Side-chain replacements in a minibinder against a bacterial response regulator

The target is a bacterial response regulator: MAYLLIVDDDEDFASAAAMTLRASGHEVDVLLETTDALRRMKARTPDLAILDVMFPESSSAGFDLAREIRGAGGPVAKVPILMLTAVNQKFPFGFAASDIDDHWMPVQDFLEKPVDIAVLCRRVEDLLAKAA

The starting minibinder is: GLKKLRRRFDEAIERGEEEEKKIEKKAKKAKTLVEKQDVVLRMIGALHVLQLGMLQVIEEIEDEEFLEKLEEEYDETVEEAKNYFKRIIKKMKQ

Co-folded model of the target and the binder:
């Protein structure tokens, strides 16, 4: 059992993902915007954060939040992050962990949208196992 | 038309190059782990935005010859951006 935070403006996707993760025994909070995410994480630090990259206000808002998390200090700065990206299947996201020094890699994984909830849940379980 | 699509594609690349230069300046000043993680996140985000900008144009192309040309330029541009960031990361280790 873990406490998970989803930050994604797609309410239908976020609700479905949360429902599935809760059925697996996790506690899940959902935020539909990045505005109060860091404040919420400081009040109760999640075991893993799932962040969408793109929000209505900015195509990079998820990355901005990830940077805020890493700069926050304390336990929040160490929260594992799974990013959800918009780059399609034909042209996958070009960075891999091997492209960057592991010590400086600030996020743990990327999943390409549209995200299959079963795939998301498997990646979450993998990341939680690594963090245990 | 094709000229408008070409211009939009070039603009995405130009904006990417501008962001790469800003990131390099930040990388030269990064000393702490948090500062270096910030630079890496900026590189990842910059590559993502570059790819999206180019793909938005590619997805509108109906002319097969033009599509093949821009898909090749997309691949080259992404690889060049990755190599540029890798060189910066190497310098940050020094």
């Amino acid at each position: 059992m873990a406490y998970l935070l989803i930050v994604d403006d797609d309410e239908d996707f976020a609700s479905a993902a949360a429902m599935t993760l809760r059925a697996s025994g996790h506690e899940v909070d959902v935020l539909l915007e990045t505005t109060d995410a860091l404040r919420r994480m400081k009040a109760r630090t999640p075991d893993l954060a799932i962040l969408d990259v793109m929000f209505p206000e900015s195509s990079s808002a998820g990355f901005d939040l990830a940077r805020e998390i890493r700069g926050a200090g304390g336990p929040v700065a160490k929260v594992p992050i799974l990013m959800l990206t918009a780059v399609n299947q034909k042209f996958p996201f070009g960075f891999a962990a091997s492209d960057i020094d592991d010590h400086w890699m600030p996020v743990q994984d990327f999943l390409e949208k549209p995200v299959d909830i079963a795939v998301l849940c498997r990646r979450v379980e993998d990341l939680l196992a690594k963090a245990a | 038309g094709l000229k408008k699509l070409r211009r939009r594609f070039d603009e995405a690349i130009e904006r990417g190059e501008e962001e790469e230069k800003k990131i390099e300046k930040k990388a030269k000043k990064a000393k702490t782990l948090v500062e270096k993680q910030d630079v890496v996140l900026r590189m990842i985000g910059a590559l993502h935005v570059l790819q999206l900008g180019m793909l938005q144009v590619i997805e509108e192309i109906e002319d097969e010859e033009f599509l093949e040309k821009l898909e090749e330029e997309y691949d080259e541009t992404v690889e060049e951006a990755k190599n540029y960031f890798k060189r910066i990361i190497k310098k940050m280790k020094q």

Every structure and binding outcome here comes from computational prediction, not measurement.

The first variant makes the replacement K86->G in binder helix 3, where the lysine forms a salt bridge with target D99. It shows unchanged predicted binding against the template, meaning the best design so far, here the starting sequence. Glycine only grazes target F95, while binder K93 picks up target I100. The bridge may be dispensable because binder K82 also pairs with target D99.

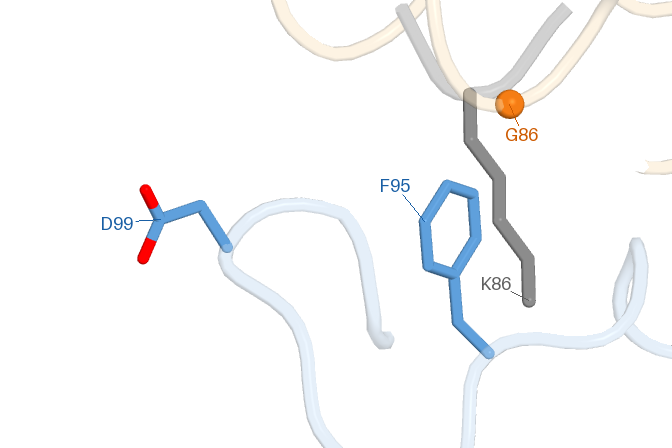
K86->G beside target F95 and D99, with the old side chain gray, the new one orange and target residues blue. Each close-up shows one of several predicted models, with close polar atoms joined by dashes; the description keeps to bonds found in a majority of the models.

L55->Q replaces a helix 2 leucine that rests against target F91. Relative to the template, the modelled interaction is neither stronger nor weaker. Glutamine still lies against that ring, and binder I58 joins it, so a polar side chain of similar size seems able to maintain the packing.

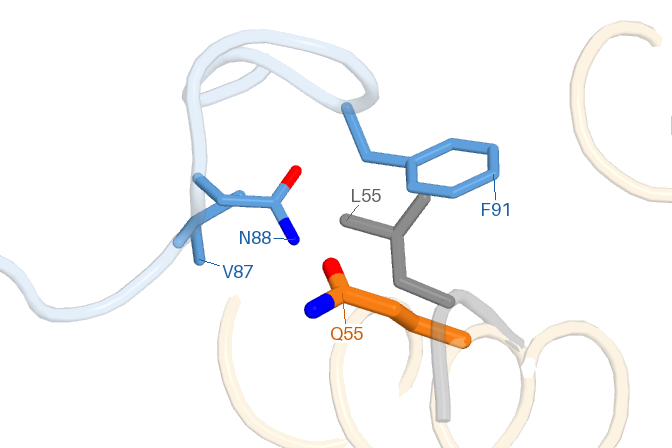
L55->Q with target V87, N88 and F91.

Q51->E puts a charge where a helix 2 glutamine hydrogen-bonds to the backbone of target P92. This binder is predicted to bind about as strongly as the template. Glutamate, which cannot donate a hydrogen bond to a backbone carbonyl, bonds with target Q89 instead. One polar contact probably makes up for the other.

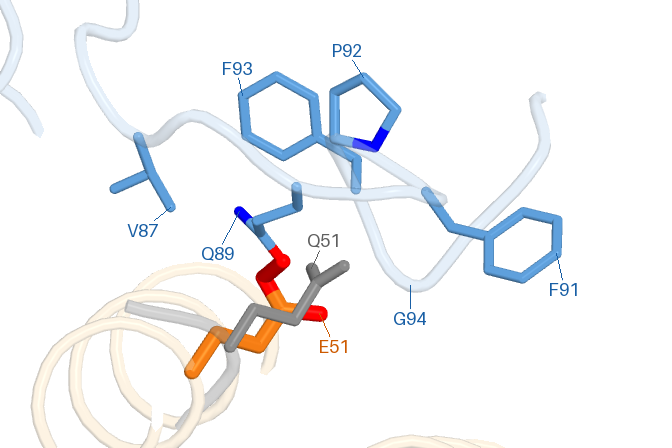
Q51->E near target Q89, P92 and neighbouring residues.

D38->L removes the helix 2 aspartate that forms a salt bridge with target R67. Computed affinity falls relative to the template, so the aspartate stays. The leucine cannot be placed reliably in the modelled complex, which leaves the lost charge pairing as a plausible but unconfirmed cause.

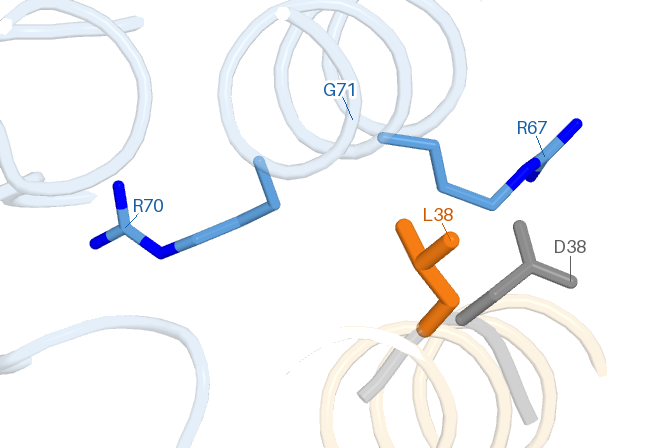
D38->L with target R67, R70 and G71.

I89->L reshapes a helix 3 side chain lying against target I100 and W104. The variant is expected to hold the target much as the template does. Leucine only brushes those residues and target D99, while binder Q37 gains a hydrogen bond to the backbone of target H103, perhaps offsetting the looser fit.

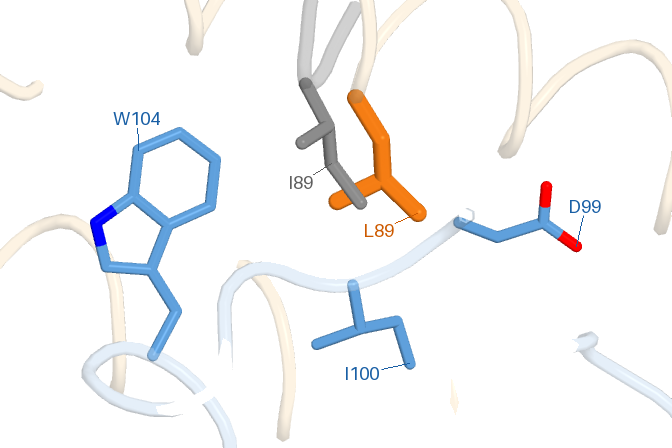
I89->L next to target D99, I100 and W104.

Q37->D shortens a helix 2 residue that touches target W104 and P106. With it, the binder likely ranks alongside the template. Aspartate keeps the proline contact but loses the tryptophan, and binder Q51 gains target F93. Other binder residues also cover that tryptophan, which may make the loss affordable.

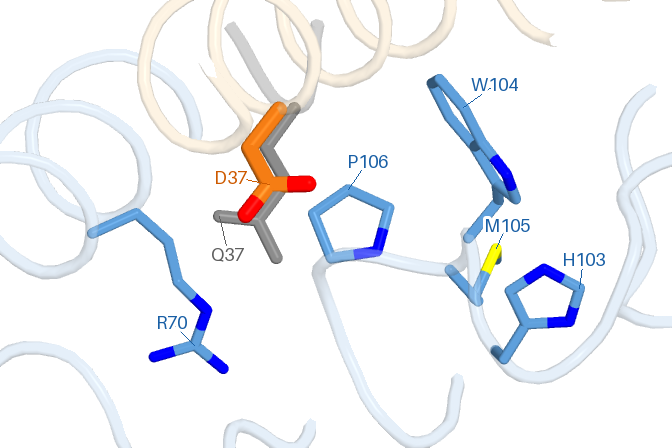
Q37->D among target R70, W104 and P106.

Y74->H puts a smaller ring in helix 3, where tyrosine leans on target F91. The variant shows essentially unchanged binding in the prediction. Histidine finds no lasting partner, although binder K82 now reaches target F91 and binder Q37 hydrogen-bonds to the backbone of target H103. The tyrosine contact appears to contribute little.

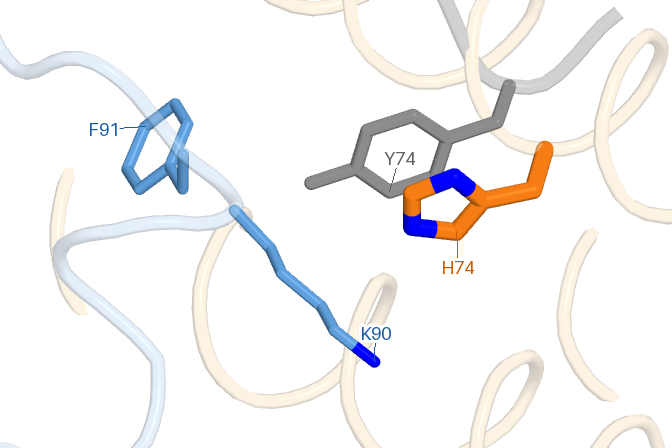
Y74->H beside target K90 and F91.

D38->P puts proline in place of the binder aspartate paired with target R67. This makes the predicted interaction weaker than the template's, and the replacement is dropped. No dependable bound arrangement emerges. Proline may disturb helix 2, but helix-friendly leucine also loses ground here, so the missing negative charge is the simpler shared explanation.

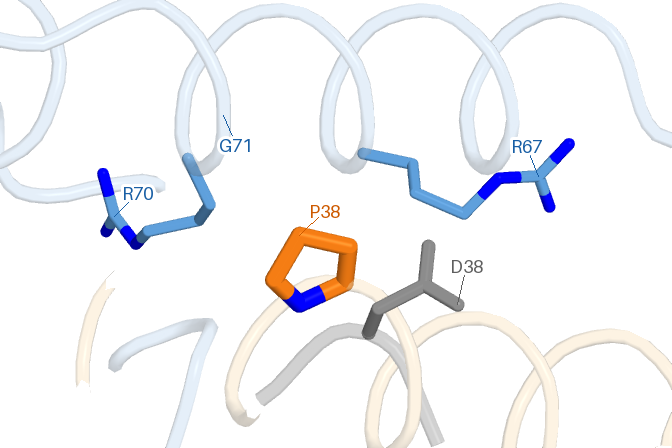
D38->P with target R67, R70 and G71.

Y74->L trades the binder tyrosine on target F91 for an aliphatic side chain. This binder is computed to bind about as well as the template. Like histidine, leucine makes no consistent contact with the target, adding to the impression that this ring pairing is optional.

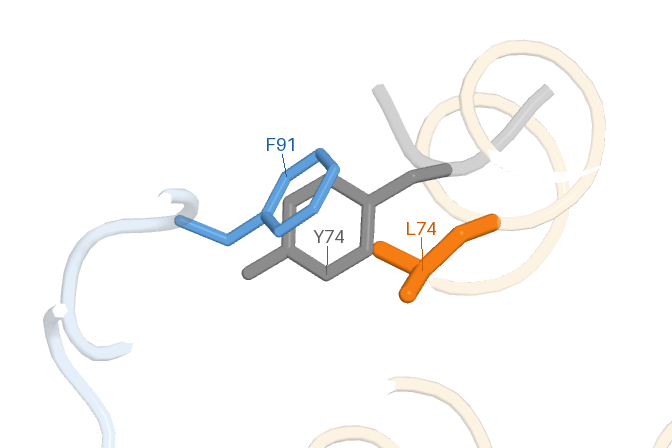
Y74->L and target F91.

I58->L alters a helix 2 residue that has no regular contact with the target. Predicted affinity stays level with the template. Leucine does not engage the target either, so presumably the interface hardly registers the swap.

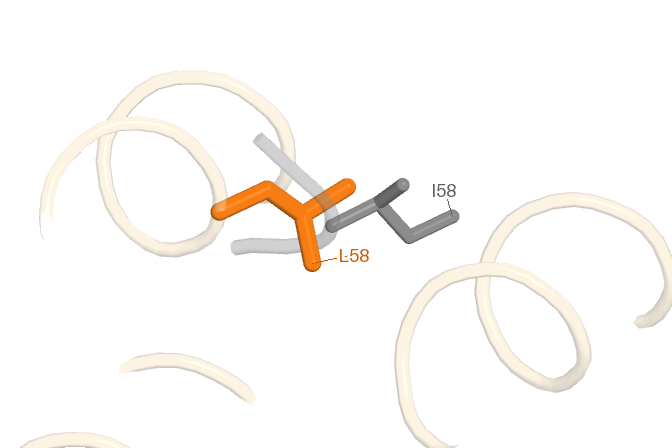
I58->L, with no target residue near enough to draw.

G45->L adds a bulky side chain in helix 2, where glycine just skims target F63. The modelled variant binds about as tightly as the template. Leucine settles against target S60 and F63, but binder L52 loses its contact with target M54. The gain and the loss may cancel.

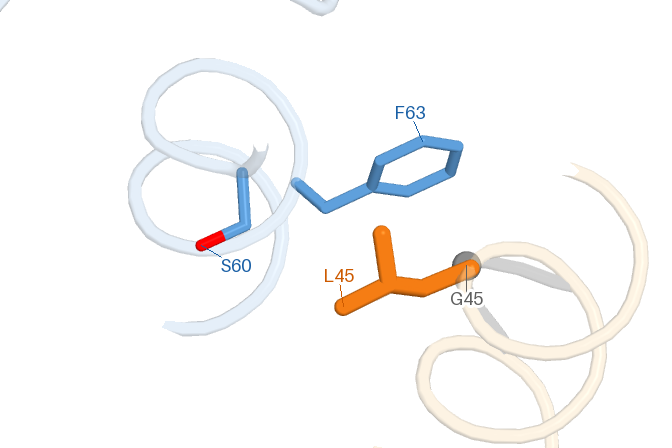
G45->L next to target S60 and F63.

L52->Y enlarges the helix 2 residue that sits against target M54. As a binder, this variant likely ranks level with the template. Tyrosine meets the same methionine and gains no other partner, suggesting that there is room for a ring but little reward for it.

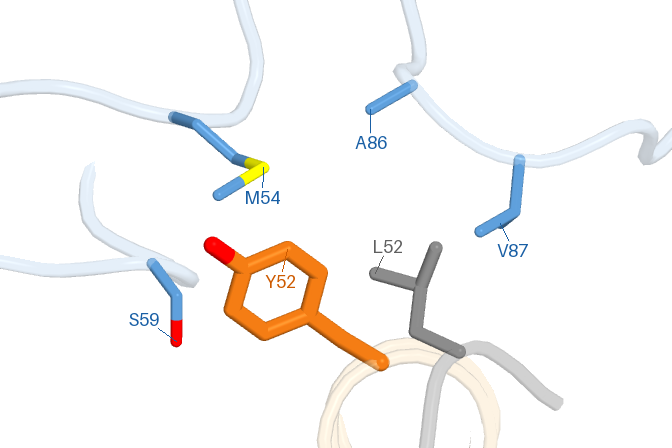
L52->Y with target M54, S59, A86 and V87.

H48->Y changes a helix 2 histidine nestled among target V53, M54, F63 and F93. Predicted binding is about the same, and the starting sequence remains the template. Tyrosine keeps all those partners and adds target V87. Either flat ring seems to suit this hydrophobic patch.

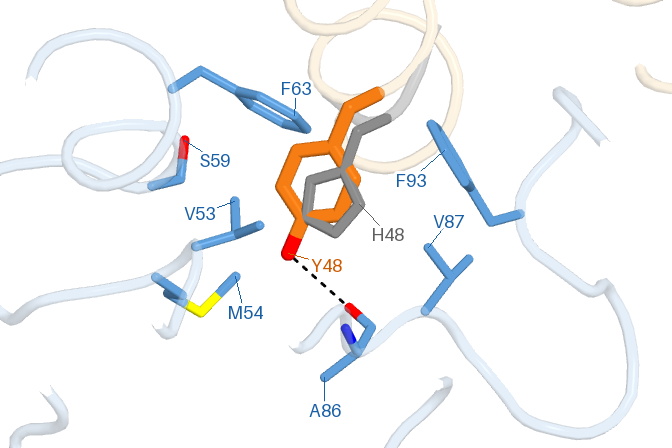
H48->Y among target V53, M54, F63, V87 and F93.

I44->F puts an aromatic ring in helix 2, where isoleucine contacts target F63, F93, F95 and F110. It makes the predicted interaction far stronger, and this variant becomes the template. Phenylalanine keeps those neighbours and also reaches target I100, M105 and P106. Elsewhere, binder L47 and Q51 now meet target F93, and binder D38 adds close packing to its bridge with target R67. The likely reason is that isoleucine underfills this phenylalanine-lined pocket, whereas the larger ring buries more nonpolar surface and helps seat the helix.

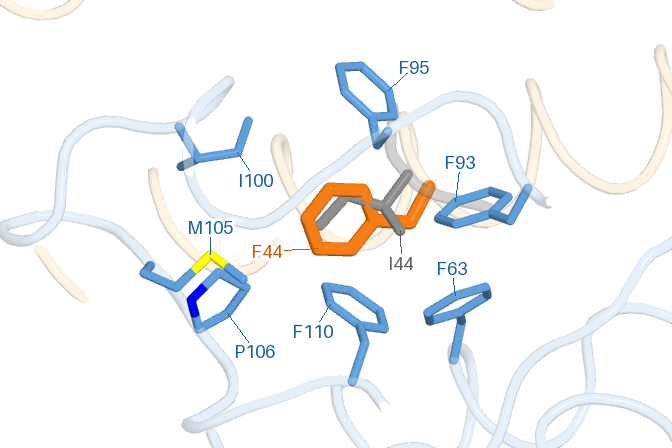
I44->F with target F63, F93, F95, I100, M105, P106 and F110.

G45->A, made on the template carrying F44, adds a methyl group where the binder glycine only brushes target S60 and F63. This binder is predicted to bind more strongly than the template and takes its place. Alanine rests against target F63, while binder K82 gains contact with target G94 and binder K86 loses its packing against target D99. A methyl probably fills a small gap and steadies the helix. Leucine also favors helices, but its bulk may have cancelled the benefit; it was tested alongside binder I44, however, so the comparison is imperfect.

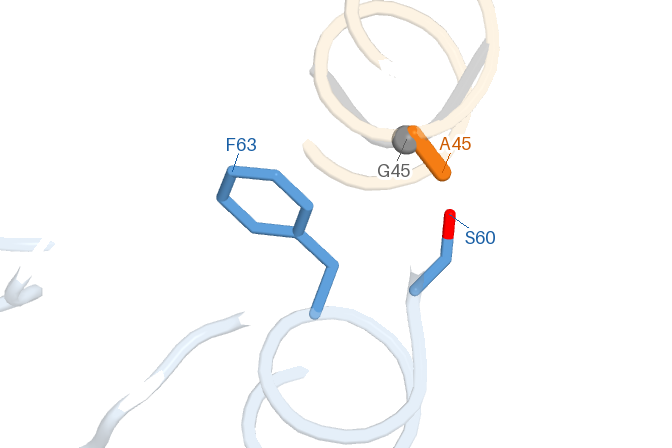
G45->A beside target S60 and F63.

L41->M, made on the template carrying F44 and A45, replaces a helix 2 leucine tucked against target A66, R67 and P106. Computed affinity falls sharply, and leucine is retained. Methionine keeps those partners and adds target F63 and V107, while binder K86 regains its packing against target D99, so the contacts do not explain the drop. Possibly the longer, more flexible chain costs more to hold still, or crowds binder F44 one turn away.

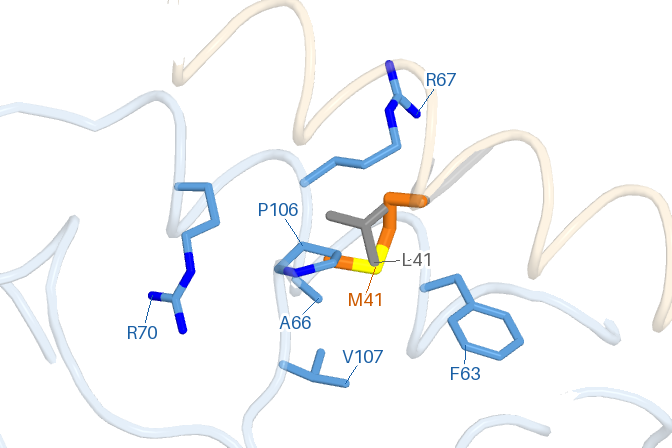
L41->M among target F63, A66, R67, P106 and V107.

The best design overall carries I44->F and G45->A and is predicted to bind far better than the start: GLKKLRRRFDEAIERGEEEEKKIEKKAKKAKTLVEKQDVVLRMFAALHVLQLGMLQVIEEIEDEEFLEKLEEEYDETVEEAKNYFKRIIKKMKQ

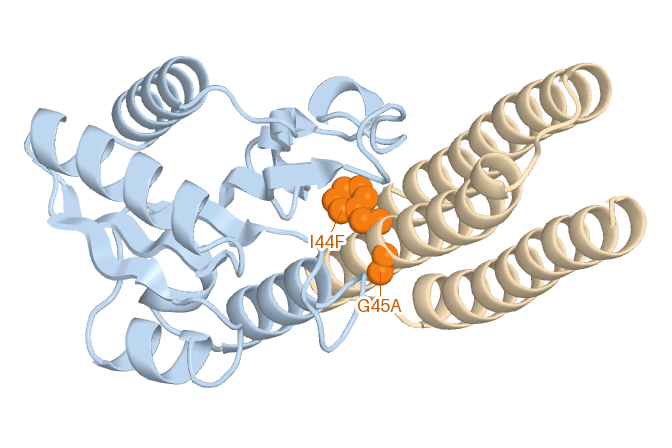
The final complex, with the target pale blue, the binder pale orange and side chains that differ from the start as orange spheres.

For this target, the predictions favor a binder helix that fits closely into the hydrophobic surface around target F63, F93, F95 and F110. On the binder, that means phenylalanine at 44 to fill the aromatic pocket, a small alanine at 45 against target F63, leucine at 41 against target A66, R67 and P106, and aspartate at 38 to pair with target R67. A ring at binder position 48, histidine or tyrosine, covers the patch around target V53 and M54. Helix 3 completes the modelled interface, with binder F85 on target F95, binder I89 and M92 on target W104, and binder K82 and K93 paired with target D99 and D101, respectively.

Binder positions 37, 51, 52, 55, 58, 74, 86 and 89 accept the replacements tried individually on the starting design, with no clear predicted gain. The predictions argue against giving up the acid at binder position 38 for leucine or proline, and especially against methionine at 41, even though it touches more of the target.